Mutating a minibinder against acireductone dioxygenase

The starting design was a 93-residue minibinder set against bacterial iron-requiring acireductone dioxygenase, an enzyme of methionine salvage. Structures and binding effects alike were computed rather than measured, and may be mistaken.

Target: MISAYRTQIDKLMTEHGYVTVDVISLNSDHPQKAELRAKFLEEHRHGEDEVRFFVAGRGLFTLHIEDYVYAVLCEKNDLISVPAGTRHWFDMGENPHFVAIRLFNNPEGWVANFTGEDIAGRFPRLED

Starting design: MEEFRINILFPDKEFLKRMYKLTKKEAKKKEKNPKAHSLIKIIIVEEEDLGPIRRFTALVFLEDGTIFKQTVVYNKKTKKIVVNLEKLPKKYK

The binder's first strand, through residues 40, 42 and 44, formed backbone hydrogen bonds with target D67, V69 and A71. Its first helix lay against target I65 to Y68, and its N-terminal loop reached target F53, V72 and L79. Each variant was compared with the template, meaning the best design up to that point. Mutated positions are always the binder's.

1. The first variant changed L to F at position 9, L to N at 39 and I to N at 42. L9 had touched target V72, L39 target D67, I119, R122 and F123, and I42 target Y68 and Y70. It was a much poorer predicted binder, with no reliable placement. Two polar amides in place of greasy side chains may have cost packing, though the mutations could not be separated.

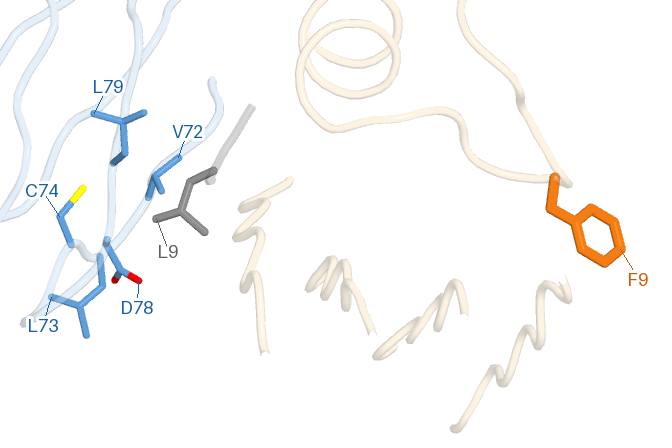
L to F at 9, overlaid on the earlier pose near target V72 and L79, with the old side chain gray, the new one orange and target residues blue. Only one of the repeated predictions is pictured each time, with dashes for its possible hydrogen bonds; the description keeps to bonds found in a majority of the models.

2. Next came I to V at position 6, F to V at 10 and I to K at 40. I6 had rested on target Q8, F53 and L79, F10 on target Y70 and V72, and I40 on target Y68. The result was a poorer predicted binder whose pose was uncertain. Shrinking two hydrophobic side chains and charging a third plausibly weakened the fit.

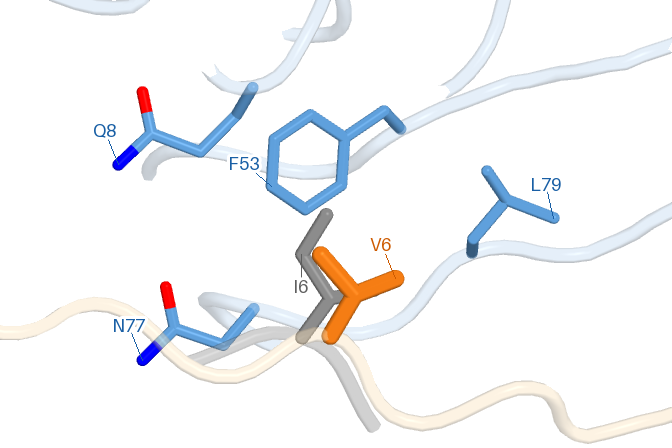
I to V at 6, with target Q8, F53 and L79.

3. I to V at position 40 was tried alone, at a strand residue that touched target Y68 and bonded to the backbone of target D67 and V69. This gave a better predicted binder and became the template. Valine kept those contacts, while binder I6, N7 and F10 gained target L12, D78 and I80, respectively. One fewer carbon may have let the strand settle more comfortably.

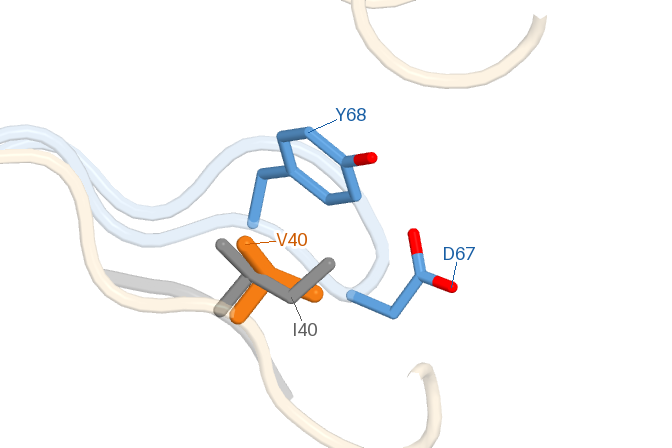
I to V at 40, with target D67 and Y68.

4. This variant combined I to V at position 6, L to A at 39 and K to S at 41. I6 had contacted target Q8, L12, F53 and L79, and the other two shared target F123. A much poorer predicted binder resulted. V6 kept only target L79, while A39 and S41 bonded to the backbone of target V69 and A71, suggesting a slipped strand pairing. The shorter side chains no longer reached target F123.

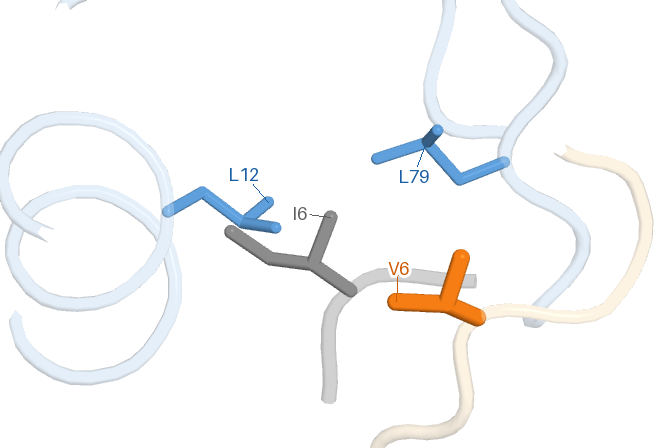
I to V at 6, with the old binder overlaid on the new pose beside target L12 and L79.

5. I to L at position 6 accompanied V to F at 40, altering the residues against target F53 and L79 and against target Y68. The variant was a poorer predicted binder, and its pose moved. L6 turned to target D78, and F40 lacked the backbone bond to target D67. Either the altered branching or the bulky ring could have displaced the binder.

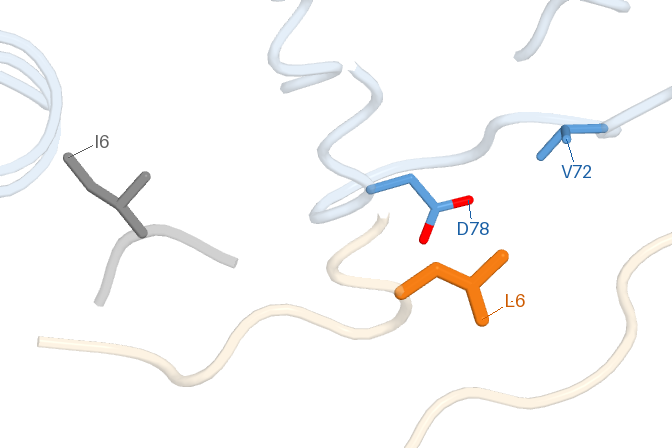
I to L at 6, with the old binder overlaid on the new pose beside target V72 and D78.

6. The mutations were F to H at position 10, K to P at 13 and I to L at 44. F10 had touched target V72 and I80, K13 had paired with target D49, and I44 had met target A71 and V72. This was a far poorer predicted binder, lacking a dependable pose. Histidine is more polar, proline can disturb a helix and leucine favors strands less, so any could have contributed.

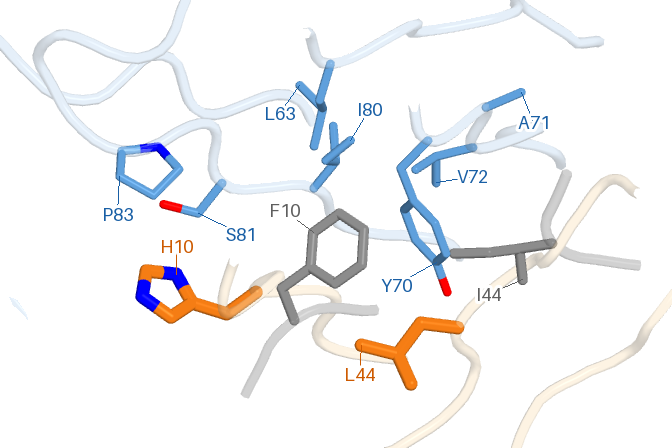
F to H at 10 and I to L at 44, with target Y70, A71, V72 and I80.

7. Y to K at position 20 replaced a helix residue that lay against target I65, E66 and Y68 and hydrogen-bonded to target D67. Alone, it made a much poorer predicted binder that could not be placed with confidence. Despite the nearby acids, a flexible positive chain apparently could not substitute for a broad ring with a hydroxyl.

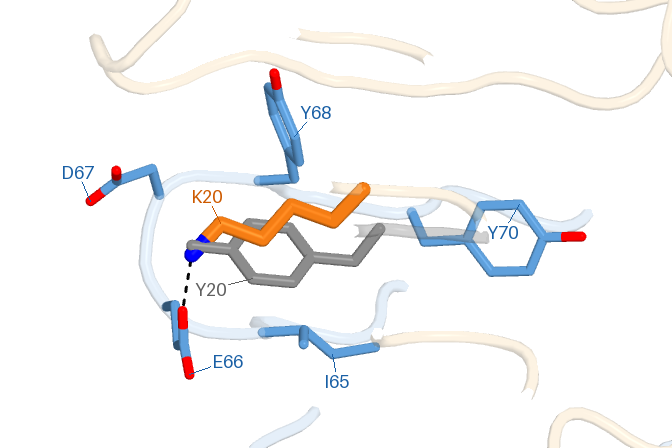
Y to K at 20, with target I65, E66, D67 and Y68.

8. E to L at position 47 changed a strand residue that only grazed target V72. Predicted binding was essentially unchanged, and the template stayed. Leucine merely brushed target V72 and D78, probably too peripheral for its hydrophobicity to matter.

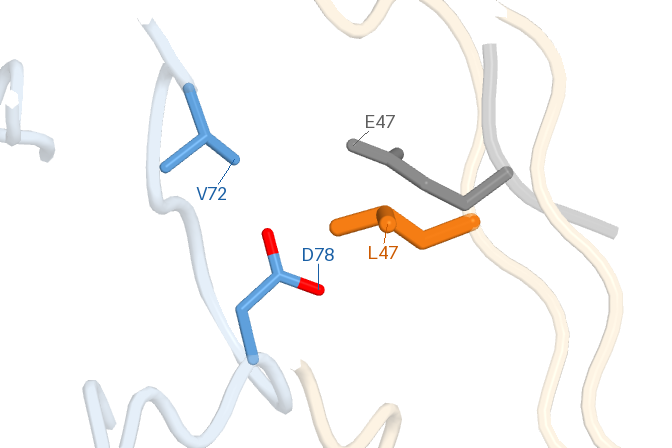
E to L at 47, with target V72 and D78.

9. R to E at position 5 was paired with I to N at 6. R5 had skimmed target F53 and N77, whereas I6 had nestled among target Q8, L12, F53 and L79. The pair yielded a poorer predicted binder. Neither new residue held a consistent contact, and asparagine was probably ill suited to that largely hydrophobic patch.

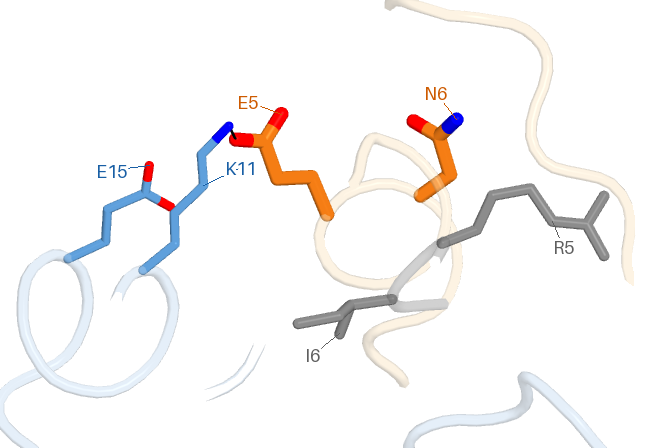
I to N at 6 and R to E at 5, with the old binder overlaid on the new pose beside target K11 and E15.

10. M to L at position 19, against target Y70, came with K to E at 80, which had no lasting target contact. The variant was a better predicted binder and was carried forward. L19 still touched target Y70, E80 stayed off the interface, and binder F10 gained target L63. Leucine may have steadied the helix, but the contacts did not reveal which mutation helped.

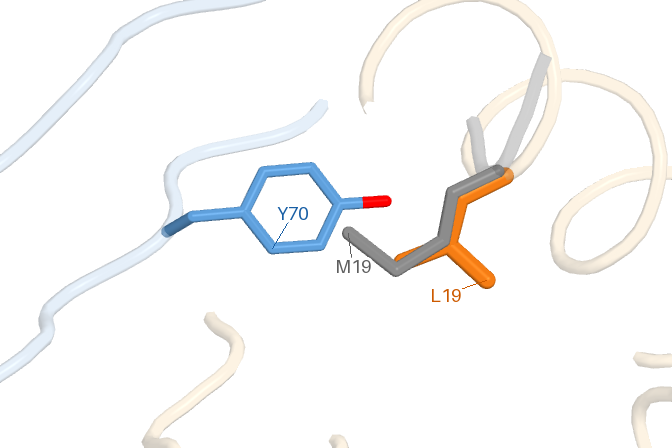
M to L at 19, with target Y70.

11. L to D at position 39 altered the loop residue lying on target D67, I119 and F123. The outcome was a far poorer predicted binder with no trustworthy pose. Aspartate likely gave up hydrophobic packing while bringing a negative charge close to target D67.

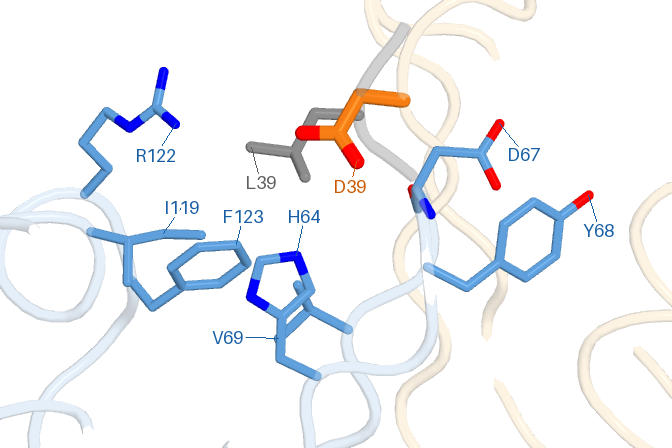
L to D at 39, overlaid on the earlier pose near target D67, I119 and F123.

12. K to Y at position 24 replaced a lysine that formed a salt bridge with target D67 and lay along target Y68. It produced a much poorer predicted binder in a shifted pose. Y24 found no stable partner, and binder Y20 lost its hydrogen bond to target D67. The charge pair had probably helped locate the helix.

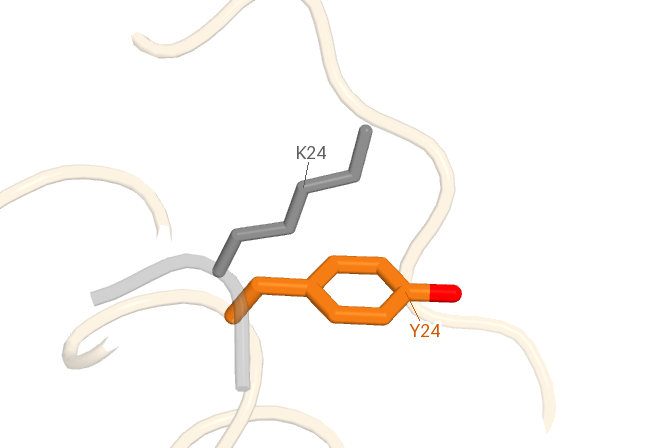
K to Y at 24, with the old binder overlaid on the new pose and no target residue near enough to draw.

13. L to W at position 19 enlarged a helix residue touching target Y70. This was a much poorer predicted binder, and its placement was unresolved. A site that accepted methionine and leucine may have lacked room for an indole.

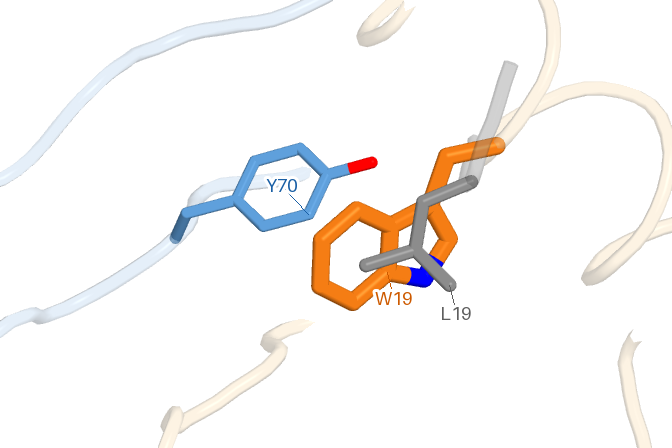
L to W at 19, with target Y70.

14. F to M at position 4 joined L to V at 16. F4 had leaned on target Y5, and L16 on target L63, I65 and Y70. Together they made a poorer predicted binder. M4 kept a backbone bond to target Q8 but lost target Y5, while V16 touched target I65 and P83. The missing ring, or valine's shorter reach and weaker helix preference, could account for it.

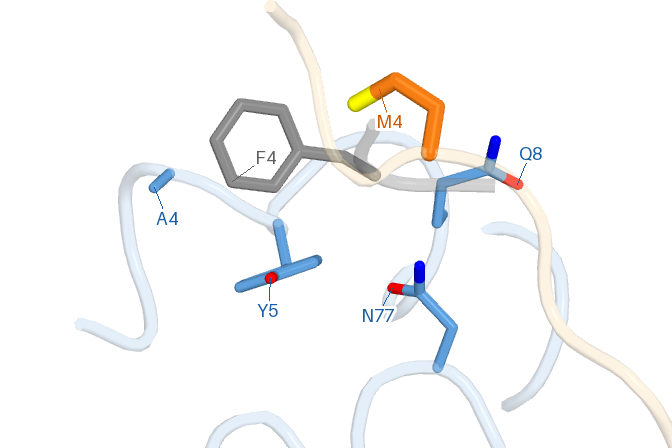
F to M at 4, with target Y5 and Q8.

15. This variant carried E to D at position 3, T to E at 23 and K to Y at 41. E3 had no regular partner, T23 touched target Y68, and K41 touched target F123 and P124. A better predicted binder emerged and became the template. E23 hydrogen-bonded to target Y70, which binder L16 and L19 stopped touching, and Y41 spread across target V69, A71, F123 and P124. D3 remained unengaged, so the new bond and ring packing were the likelier causes, though neither was tested alone.

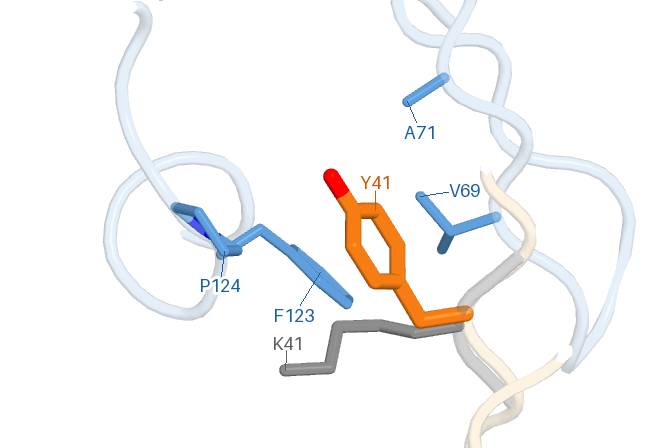
K to Y at 41, with target V69, A71, F123 and P124.

16. K to R at position 24, L to P at 39 and V to I at 40 altered three neighbors of target D67. K24 and V40 had also touched target Y68, and L39 target F123. The combination was a poorer predicted binder. R24 made no salt bridge and P39 kept only target F123, while I40 matched valine's contacts. A looser hold on target D67 may have contributed.

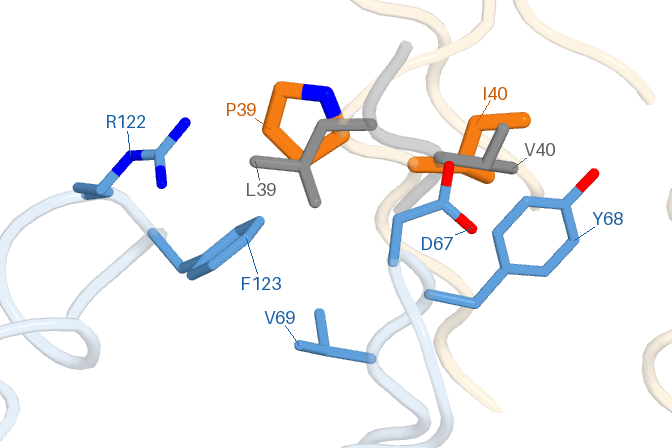
V to I at 40 and L to P at 39, with target D67, Y68 and F123.

17. V to I at position 40 was then made alone, at the residue beside target Y68 and paired with target D67 and V69. It gave a poorer predicted binder. Those contacts all persisted and so offered no explanation, but the result agreed with variant 3 in favoring valine.

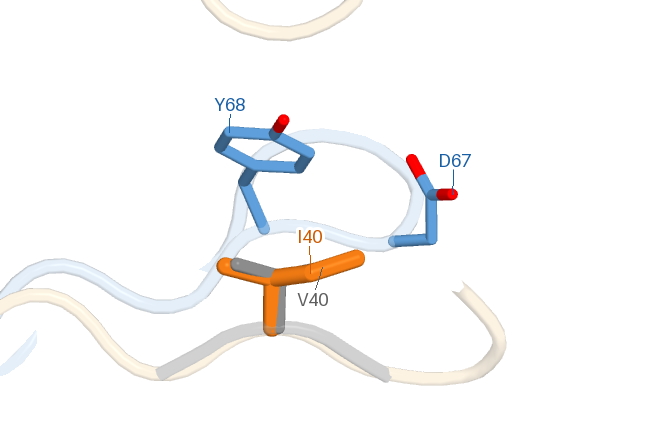
V to I at 40, with target D67 and Y68.

18. The mutations here were E to R at position 2, D to E at 12 and Y to R at 20. E2 had no fixed contact, D12 grazed target P83, and Y20 covered target I65 to Y68. The variant was a far poorer predicted binder without a credible pose. Given variant 7, losing the tyrosine was the likeliest cause.

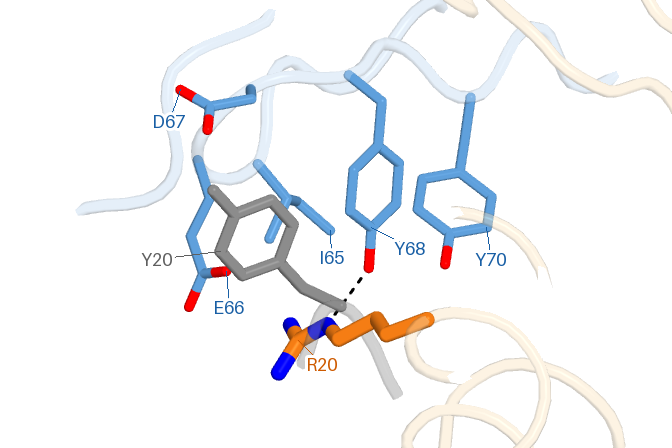
Y to R at 20, with target I65, E66, D67 and Y68.

19. D to M at position 12 was combined with H to Y at 37, two loop residues that only brushed target P83 and D67, respectively. A much poorer predicted binder followed, with no settled pose. Such faint contacts did not explain the drop; the original residues may have supported the binder's own loops.

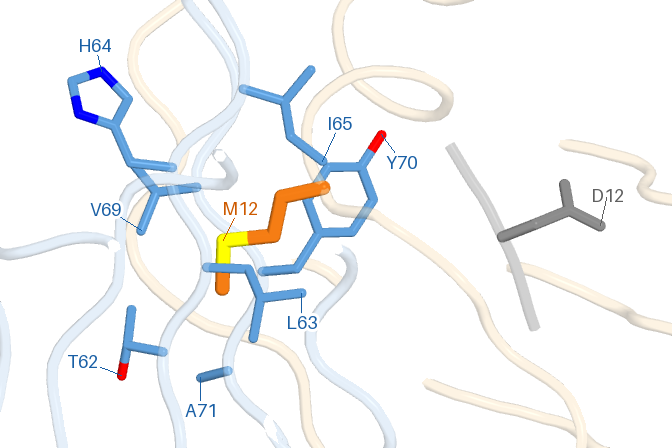
D to M at 12, overlaid on the earlier pose near target L63, I65 and Y70.

Variant 15 was the best overall, a far better predicted binder than the start, with a confidently modelled interface. It carried D3, L19, E23, V40, Y41 and E80.

Final design: MEDFRINILFPDKEFLKRLYKLEKKEAKKKEKNPKAHSLVYIIIVEEEDLGPIRRFTALVFLEDGTIFKQTVVYNKKTKEIVVNLEKLPKKYK

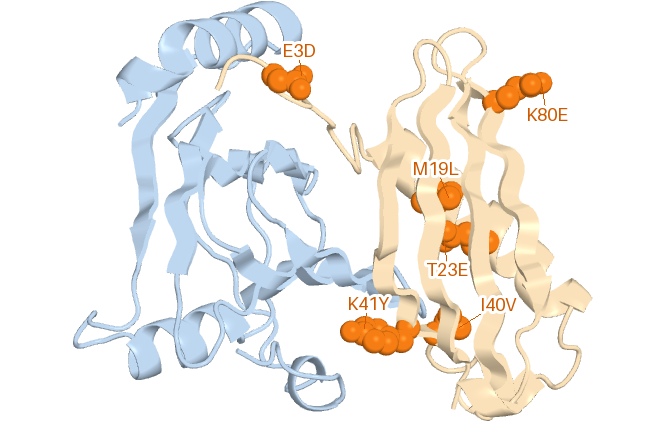
The final complex, with the target pale blue, the binder pale orange and side chains that differ from the start as orange spheres.

The predictions favored a binder strand paired with target D67, V69 and A71, with valine rather than isoleucine at 40 and with I42 and I44 retained. Around target D67 and Y68, they favored a hydrogen-bonding aromatic at binder position 20, lysine at 24 and hydrophobic leucine at 39. Tyrosine at 41 over target F123 and P124, and glutamate at 23 beside target Y70, were favored as a combination. Binder F4, I6, F10 and L16 supplied hydrophobic cover, and every variant replacing one fared worse, though always alongside other mutations. The predictions argued against a positive charge at 20, an acid at 39, tyrosine at 24 and tryptophan at 19, and against assuming that lightly touching loop residues were free to change.